# Side-chain recognition between an antibody Fv and a DUF4440 protein

The target was a DUF4440 domain-containing protein from Pandoraea.

Target sequence: MAGKHIDAVRQLESARFEAMIEGDVDELEKLLADDLFYVHSNGKRETKREFLDAISSGRRRYLDIDVDPKAQELRQFGDTVVVTGKLKVELETATGSLASQMTYTAVHKLLAEAWLVISWQATRMASAD

Starting Fv, with its heavy chain (HC) and light chain (LC) each numbered sequentially: VH: QVQLQESGPGLVKPSETLSLTCTVSGFSDSGYYWHWVRQAPGKGLEWLGVITSSGSTYYNTPFTSRLTISVDTSKNQFSLKLSSVTAADTAVYYCARSKRQYIDHWGQGTLVTVSS VL: EIVLTQSPDFQSVTPKEKVTITCRASQSLQSRIHWYQQKPDQSPKLLIKHRSSLVSGIPSRFSGSGSGTDFTLTINSLEAEDAATYYCQQVHGNLFTFGQGTKLEIK

A model of the two together, with the target as the first chain:
Amino acid sequence: MAGKHIDAVRQLESARFEAMIEGDVDELEKLLADDLFYVHSNGKRETKREFLDAISSGRRRYLDIDVDPKAQELRQFGDTVVVTGKLKVELETATGSLASQMTYTAVHKLLAEAWLVISWQATRMASAD
Amino acid sequence: QVQLQESGPGLVKPSETLSLTCTVSGFSDSGYYWHWVRQAPGKGLEWLGVITSSGSTYYNTPFTSRLTISVDTSKNQFSLKLSSVTAADTAVYYCARSKRQYIDHWGQGTLVTVSS
Amino acid sequence: EIVLTQSPDFQSVTPKEKVTITCRASQSLQSRIHWYQQKPDQSPKLLIKHRSSLVSGIPSRFSGSGSGTDFTLTINSLEAEDAATYYCQQVHGNLFTFGQGTKLEIK
């Protein structure tokens, strides 16, 4: 039982990252809760509308999101799944390309038969460089 | 569901311009890119170029001086012009649609022979 | 320019065996590699996107893996219908590149 929800959320997280890379805001709309709390690794917070607008306008383009599968942990608490993990991101903005590695927590909640992201928090990893 | 169909002459004389049109059912400018890819007989796929949803064009380096890709949204078409052709340009030409990083739909391909 | 080099160029294969095709990139791609199948006299078809995401409708015997510059397409328990040419593909700066292809023939 719990394993089915864990597997479903893992697949939905992969679909969300792909949709971010492809700029597929219609798919992202389906995966994000309306009251989403999205905190980037630099501390900037975006609402669902702000997050989607940044992608659709081209202000933020995700070139790659590479999740470390060995670092990914999914834990279910009733109708909530908490995902923690590590990823490498490459993105492009008006000022150039950025590449960084981060840890993250994503909270998915089962709402009306769909698992939606209600919260995201990323922390930039300290590196040797 | 999107479908792509190439059309144009199957025989082109050397030094002339190869011109092909792709007619797209389900044409949409929202987020899709439109490509030409060719395959010489017995050879691999060779990417020629793309026109993005914003109208920007990007061409494979050997073709930058000879290739033009354009779109006509009123006709749900995009097109290829390749100038100064030689026998080396004989190939099956595919039109294709992509997301940002991968092609998700291909036309059936049309053979163009460059011969005197 | 990013070059994709596939190995092998061709291979005769036996049904029900595991087949591995490699794609080596001249620069790190992380997950920016995609795989296509082209059967004789047909258009290419997308198999795997973003290194390991299996496209809907593609049999689960196909899988993709790799990291950095080295990427692999695996066919578990090969079937006769898998006789085809396989291509890897990447994009950088809106410039698409295909590998030279790997042809599989059934013994």
């Amino acid at each position: 039982m719990a394993g089915k929800h864990i597997d479903a959320v893992r697949q939905l997280e992969s679909a969300r990252f792909e949709a971010m890379i492809e700029g597929d805001v219609d798919e992202l709309e389906k995966l994000l809760a309306d009251d989403l709390f999205y905190v980037h690794s630099n501390g900037k917070r975006e609402t669902k509308r702000e997050f989607l607008d940044a992608i659709s306008s081209g202000r933020r383009r995700y070139l790659d999101i590479d999740v470390d599968p060995k670092a990914q942990e999914l834990r279910q608490f009733g109708d909530t799944v908490v995902v923690t993990g590590k990823l490498k991101v490459e993105l492009e903005t008006a000022t150039g390309s950025l590449a960084s590695q981060m840890t993250y927590t994503a909270v998915h909640k089962l709402l009306a038969e769909a698992w939606l992201v209600i919260s995201w928090q990323a922390t930039r990893m300290a590196s040797a460089d | 569901q999107v479908q792509l169909q190439e059309s144009g002459p199957g025989l082109v004389k050397p030094s002339e311009t190869l011109s092909l049109t792709c007619t797209v059912s389900g044409f949409s400018d929202s987020g899709y890119y439109w490509h030409w890819v060719r395959q010489a007989p017995g050879k691999g796929l060779e990417w020629l170029g793309v026109i993005t949803s914003s109208g920007s064009t990007y061409y494979n380096t050997p073709f930058t001086s000879r290739l033009t890709i354009s779109v006509d949204t009123s006709k749900n078409q995009f097109s290829l012009k390749l100038s100064s052709v030689t026998a080396a340009d004989t190939a099956v030409y595919y039109c294709a649609r992509s997301k940002r990083q991968y092609i998700d739909h291909w036309g059936q391909g049309t053979l163009v022979t460059v011969s005197s | 320019e990013i070059v994709l080099t596939q190995s092998p160029d061709f291979q005769s294969v036996t049904p029900k065996e595991k087949v591995t095709i490699t794609c080596r990139a001249s620069q790190s791609l992380q997950s920016r590699i995609h795989w296509y199948q082209q059967k004789p006299d047909q258009s290419p078809k997308l198999l795997i996107k973003h290194r390991s995401s299996l496209v809907s409708g593609i049999p689960s015997r196909f899988s993709g893996s790799g990291s950095g510059t080295d990427f692999t397409l695996t066919i578990n328990s090969l079937e006769a219908e898998d006789a085809a040419t396989y291509y890897c593909q990447q994009v950088h700066g809106n410039l698409f590149t295909f590998g030279q292809g790997t042809k599989l023939e059934i013994k």

All structures and outcomes here reflect a computational prediction of the interface, not a laboratory measurement.

## K to R at HC position 99 and S to R at LC position 31

The first mutant combined K to R at HC position 99, in CDR-H3, with S to R at LC position 31, in CDR-L1, and was a better predicted binder than the starting Fv. HC K99 had rested against target E22 and formed a salt bridge with target D24. Arginine kept these contacts, packed against D24 and extended the ion pairing to target D26, as its broad guanidinium group is well suited to do.

LC S31 had hydrogen-bonded to target D64. LC R31 instead formed a salt bridge with it, lay against target D64 and D66, and hydrogen-bonded to the backbone of target I65, although LC R51 lost its salt bridge to D66. Neither substitution could be credited separately, and both were carried into the working design.

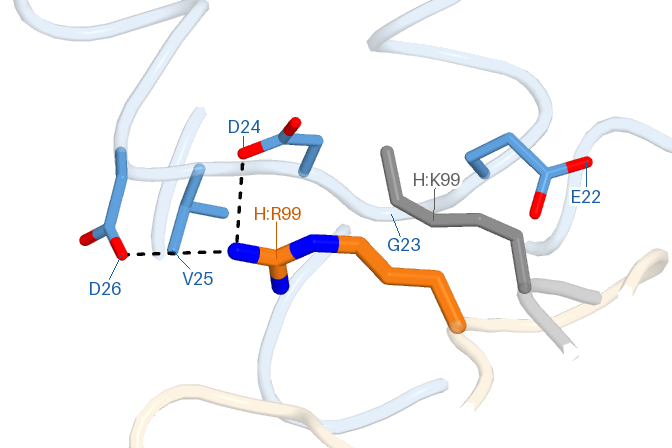
K to R at HC position 99, with the old side chain in gray, the new one in orange and target residues, including E22, D24 and D26, in blue. Dashes in these pictures mark polar contacts in a single prediction; the text follows the consensus of the predictions, so the two can differ.

## Q to H at HC position 101

Q to H at HC position 101, in CDR-H3, was predicted to be harmful. Glutamine had packed against target I21 and E22 and hydrogen-bonded to the backbone of target L63, linking a helix to a strand. Histidine engaged only E22, and the salt bridge from HC R99 to target D26 disappeared, along with some packing by HC R100 and LC R31. The rigid ring probably could not reproduce the reach of the flexible amide, so glutamine stayed.

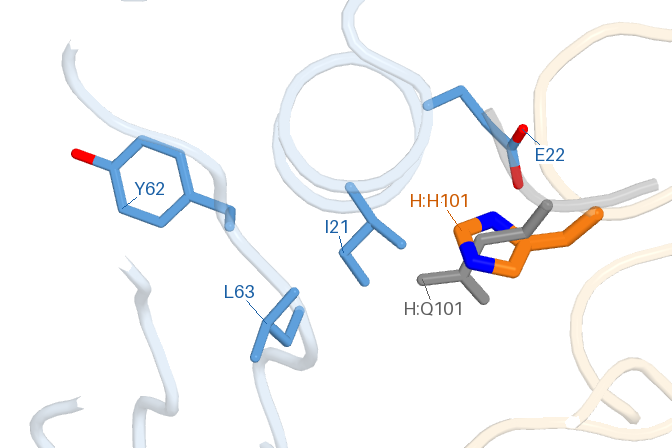
Q to H at HC position 101, beside target I21, E22, Y62 and L63.

## Q to K at HC position 101 and Y to N at HC position 102

A mutant pairing Q to K at HC position 101 with Y to N at HC position 102 was a far poorer predicted binder than the working design. It could not be placed reliably on the target, so its contacts were unknown. The substitutions removed both the amide that met the target L63 backbone and the tyrosine that hydrogen-bonded to target E18 and lay against target E22. This mutant alone could not show which loss mattered more.

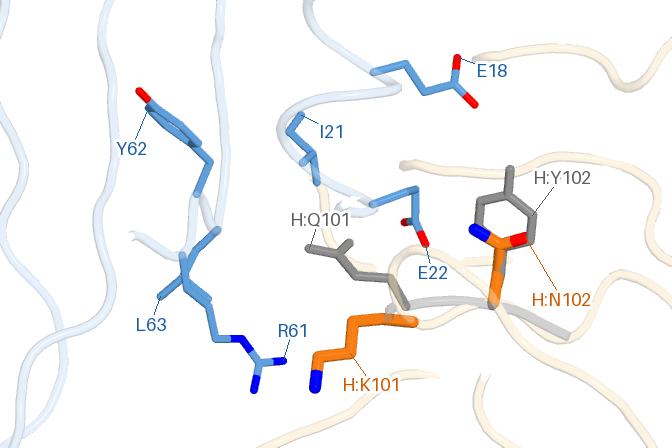
Q to K at HC position 101 and Y to N at HC position 102, laid onto the earlier design's pose near target E18, I21, E22 and L63.

## S to T at HC position 30 and Y to N at HC position 102

Together, S to T at HC position 30, in CDR-H1, and Y to N at HC position 102 were predicted to be harmless, though no improvement, and were not kept. HC S30 had hydrogen-bonded to target D26, whereas threonine found no lasting partner. HC N102 traded the tyrosine's contacts for a hydrogen bond to target E22. Since asparagine was tolerated here, HC K101 became the likelier cause of the previous mutant's decline.

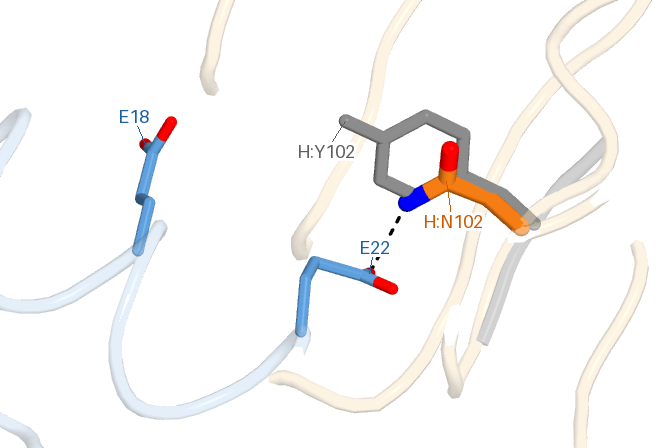
Y to N at HC position 102, with target E18 and E22.

## Y to P at HC position 102

Y to P at HC position 102 left predicted binding about the same. Proline still touched target E22 but had no hydroxyl to offer target E18. Elsewhere, CDR-H3 lost some packing and its salt bridge to target D26, while LC R31 gained a backbone hydrogen bond to target D64 and LC R51 paired again with target D66. These changes may have offset one another. The aromatic ring appeared dispensable, but proline was not adopted.

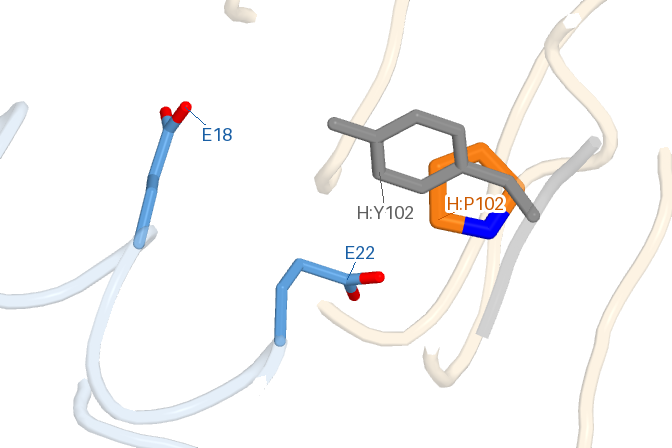
Y to P at HC position 102, next to target E18 and E22.

## R to Y at HC position 99 and Q to N at HC position 101

Combining R to Y at HC position 99 with Q to N at HC position 101 was predicted to be very harmful. No dependable model of the complex emerged. Tyrosine lacked the charge that had paired with target D24 and D26, and asparagine, a methylene shorter than glutamine, may have fallen short of the target L63 backbone. Either change could have been responsible.

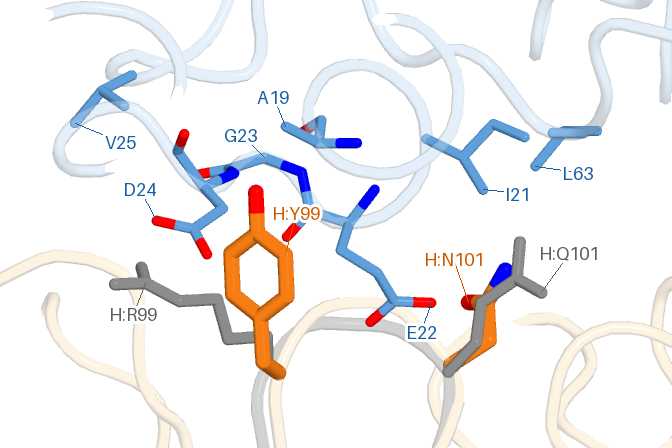
R to Y at HC position 99 and Q to N at HC position 101, superimposed on the earlier design's pose near target I21, E22, D24 and L63.

## R to L at HC position 99

With R to L at HC position 99, the Fv was a far poorer predicted binder. Its position on the target became uncertain. Leucine offered hydrocarbon surface, as the arginine stem had, but nothing to pair with target D24 and D26. A nonpolar group beside these carboxylates would probably displace water without replacing its hydrogen bonds.

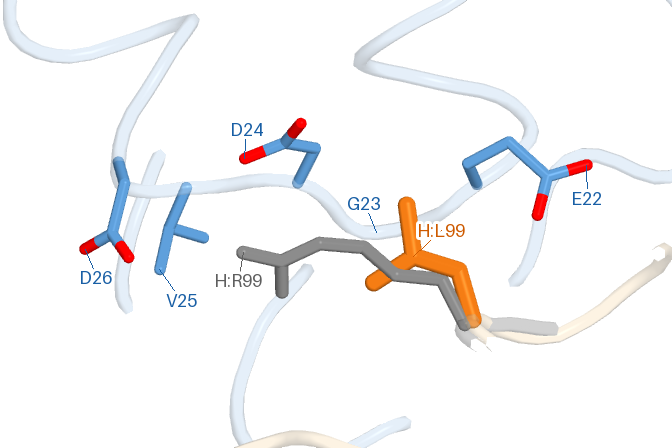
R to L at HC position 99, laid onto the earlier design's pose beside target E22, D24 and D26.

## R to Y at HC position 99

On its own, R to Y at HC position 99 was predicted to be very harmful. Again there was no trustworthy bound arrangement, even with HC Q101 intact. A large side chain with a hydroxyl apparently could not stand in for arginine's salt bridges. This substitution was enough to account for the decline of the earlier double mutant, leaving the effect of HC N101 unresolved.

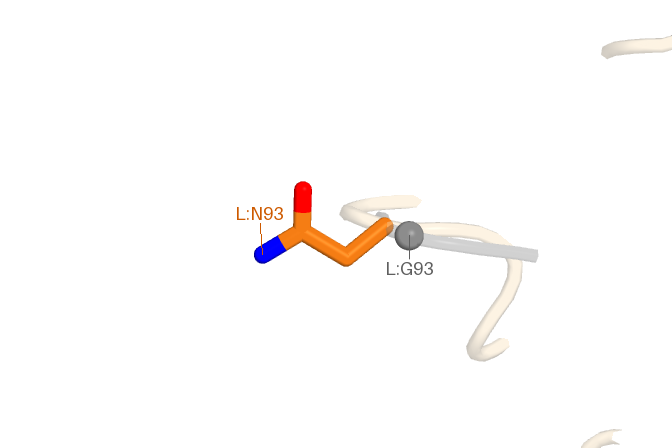
R to Y at HC position 99, superimposed on the earlier design's pose with target E22, D24, D26 and E27.

## Y to R at HC position 102

Y to R at HC position 102 gave a far poorer predicted binder. A cation might have seemed a natural partner for target E18 and E22, the glutamates that tyrosine had contacted, yet the mutant could not be positioned with any certainty. One possibility was crowding, since LC K49 and LC H50 already lay near those glutamates.

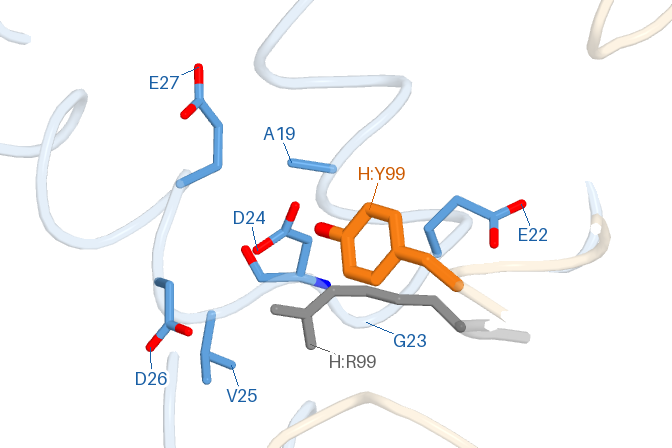
R to Y at HC position 99, laid onto the earlier design's pose with target E22, D24 and D26.

## Y to K at HC position 102

Y to K at HC position 102 was also predicted to be very harmful. No reliable contacts were available to explain the result. Given that asparagine and proline had been tolerated, the trouble with lysine and arginine probably lay in their length and positive charge rather than in the loss of tyrosine. The working design remained unchanged.

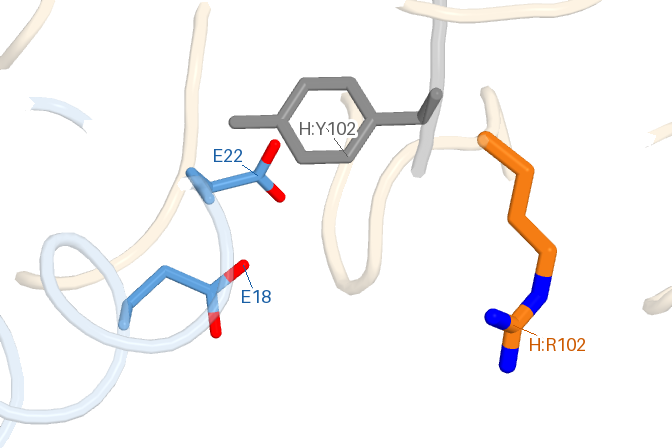
Y to R at HC position 102, with target E18 and E22.



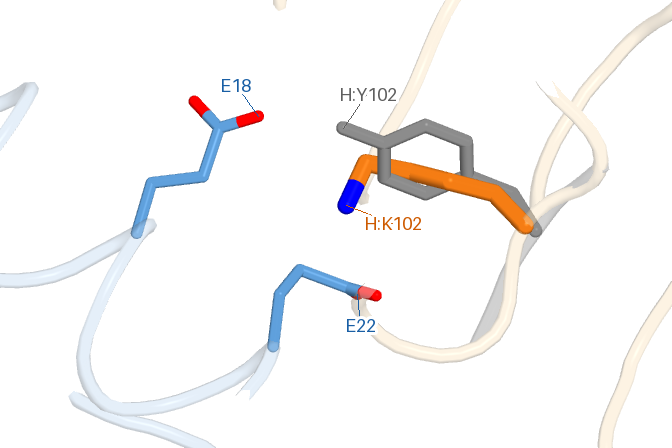
Y to K at HC position 102, laid onto the earlier design's pose near target E18 and E22.

## Y to Q at HC position 33 and R to Y at HC position 100

The mutant carrying Y to Q at HC position 33, in CDR-H1, and R to Y at HC position 100, in CDR-H3, was a far poorer predicted binder. HC Q33 hydrogen-bonded to target R61, which the tyrosine had only grazed. HC R100 had packed against target E22 and G23 and hydrogen-bonded to the target I55 backbone, despite the nearby positive charge of R61. HC Y100 removed that repulsion and added contacts with target R60 and R61.

However, its backbone now bonded to target R61 instead of E22, and HC Q101 lost its hold on target I21 and E22. The new contacts apparently did not make up for those surrendered on the helix, though neither substitution could be blamed alone.

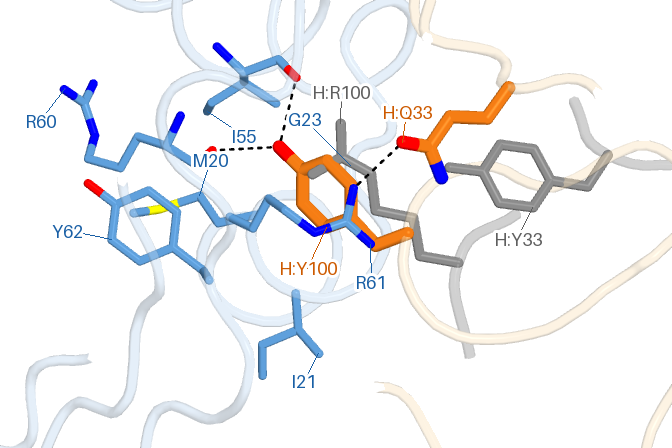
R to Y at HC position 100 and Y to Q at HC position 33, among target I21, G23, I55, R60 and R61.

## R to H at HC position 99

R to H at HC position 99 was predicted to be very harmful. Histidine still lay against target E22 and D24, but the salt bridges to target D24 and D26 were gone, as expected of a shorter, mostly neutral side chain. Because the packing survived, this mutant pointed to charge as the property that leucine and tyrosine had also lacked.

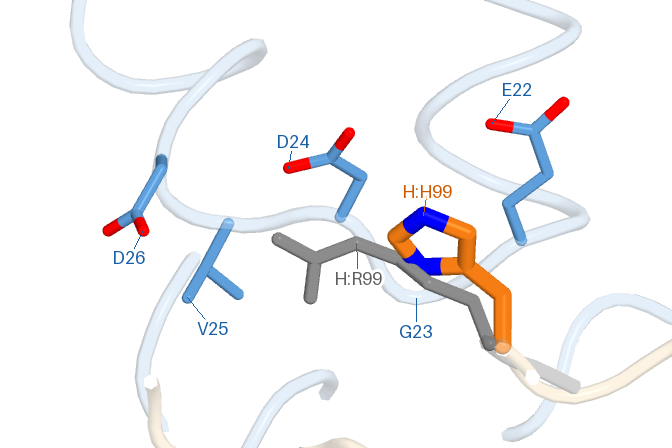
R to H at HC position 99, beside target E22, D24 and D26.

## R to H at HC position 100

R to H at HC position 100 produced a far poorer predicted binder. Like tyrosine, histidine packed against target I55 and R61 and moved its backbone hydrogen bond from target E22 to R61. HC Q101 again let go of target I21 and E22, and new polar contacts to E22 from HC Y102 and LC K49 did not rescue the mutant. The repeated pattern suggested that arginine helped seat CDR-H3 on the helix in a way these rings could not.

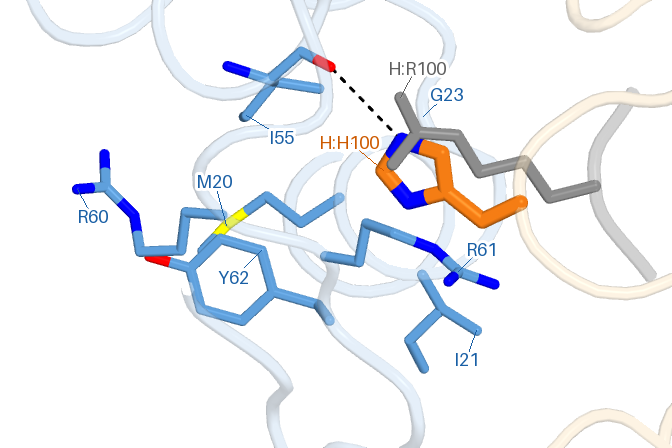
R to H at HC position 100, with target I21, G23, I55 and R61.

## Y to T at HC position 102

Y to T at HC position 102 was predicted to be helpful. Threonine gave up the hydrogen bond to target E18 but bonded to target E22 through both its backbone and its hydroxyl, while still packing against it. HC R100 gained a main-chain hydrogen bond with the E22 backbone, although HC Q101 no longer packed against that glutamate. A short polar side chain probably let the loop close more snugly around E22. Threonine entered the working design.

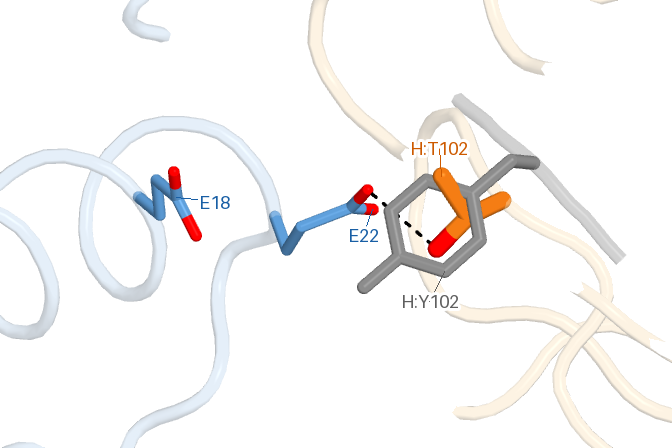
Y to T at HC position 102, next to target E18 and E22.

## Q to W at LC position 30

Q to W at LC position 30, in CDR-L1, made the Fv a better predicted binder. Glutamine had merely brushed target D64 and E90, whereas tryptophan spread across the target's strands at D64, D66, K88, V89, E90 and A99. Charged residues have nonpolar stems, which probably offered the flat indole a surface to cover. LC R32 gained a backbone hydrogen bond to target D64 and HC R100 packed against target R61, while LC R31 lost its packing on D64 and its bond to target I65. Tryptophan was carried forward.

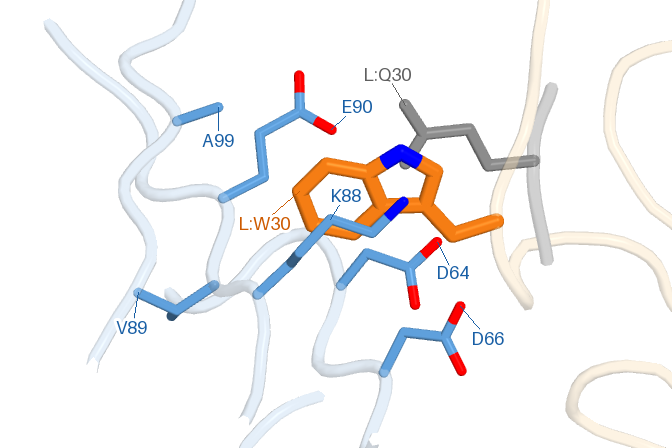
Q to W at LC position 30, with target D64, D66, K88, V89, E90 and A99.

## W to G at LC position 30

W to G at LC position 30 was predicted to be very harmful. The packing across the strands vanished, leaving only a glancing contact with target E92. The Fv shifted on the target, and LC R32 lost its backbone hydrogen bond to target D64. Beyond removing the indole, glycine may have loosened CDR-L1, and the working design kept tryptophan.

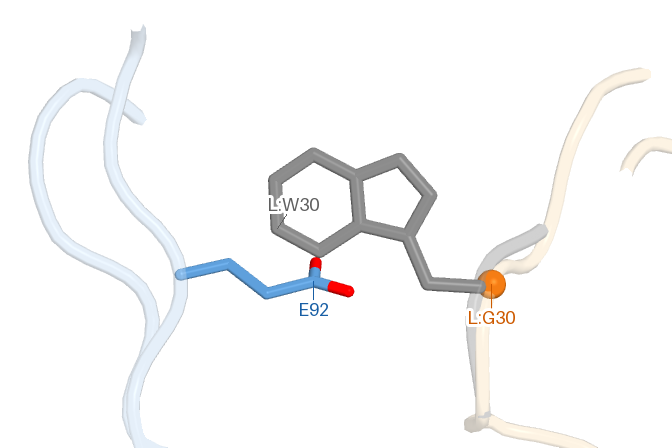
W to G at LC position 30 near target E92, with the earlier binder laid onto the new pose.

## The final design

The best design carried K to R at HC position 99, Y to T at HC position 102, Q to W at LC position 30 and S to R at LC position 31. It was a far better predicted binder than the starting Fv, and its interface was modelled with confidence.

Final sequence: VH: QVQLQESGPGLVKPSETLSLTCTVSGFSDSGYYWHWVRQAPGKGLEWLGVITSSGSTYYNTPFTSRLTISVDTSKNQFSLKLSSVTAADTAVYYCARSRRQTIDHWGQGTLVTVSS VL: EIVLTQSPDFQSVTPKEKVTITCRASQSLWRRIHWYQQKPDQSPKLLIKHRSSLVSGIPSRFSGSGSGTDFTLTINSLEAEDAATYYCQQVHGNLFTFGQGTKLEIK

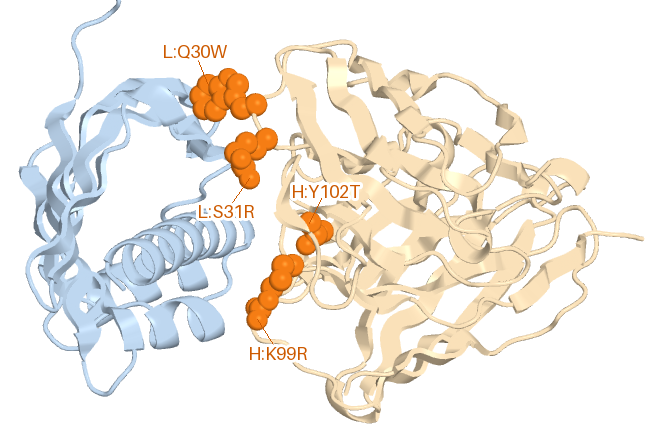
The whole final complex, with the target in pale blue, the binder in pale orange and the side chains that differ from the start as orange spheres.

## What the predictions favored

The predictions favored a CDR-H3 fitted closely around target E22. HC position 99 called for a long cation, with arginine reaching target D24 and D26. HC position 100 favored arginine despite the neighboring target R61, HC position 101 a glutamine spanning target I21 and L63, and HC position 102 a compact threonine that hydrogen-bonded to E22.

Over the target's strands, they favored a broad aromatic side chain at LC position 30, with arginines nearby. In the final model, LC R31, LC R32 and LC R51 paired with target E18, E90 and D66, respectively.

The choices to avoid were uncharged residues at HC position 99, aromatic rings at HC position 100, histidine and probably lysine at HC position 101, and glycine at LC position 30. Although this face of the target was acidic, the predictions rewarded positive charge only in particular places, and strongly disfavored it at HC position 102.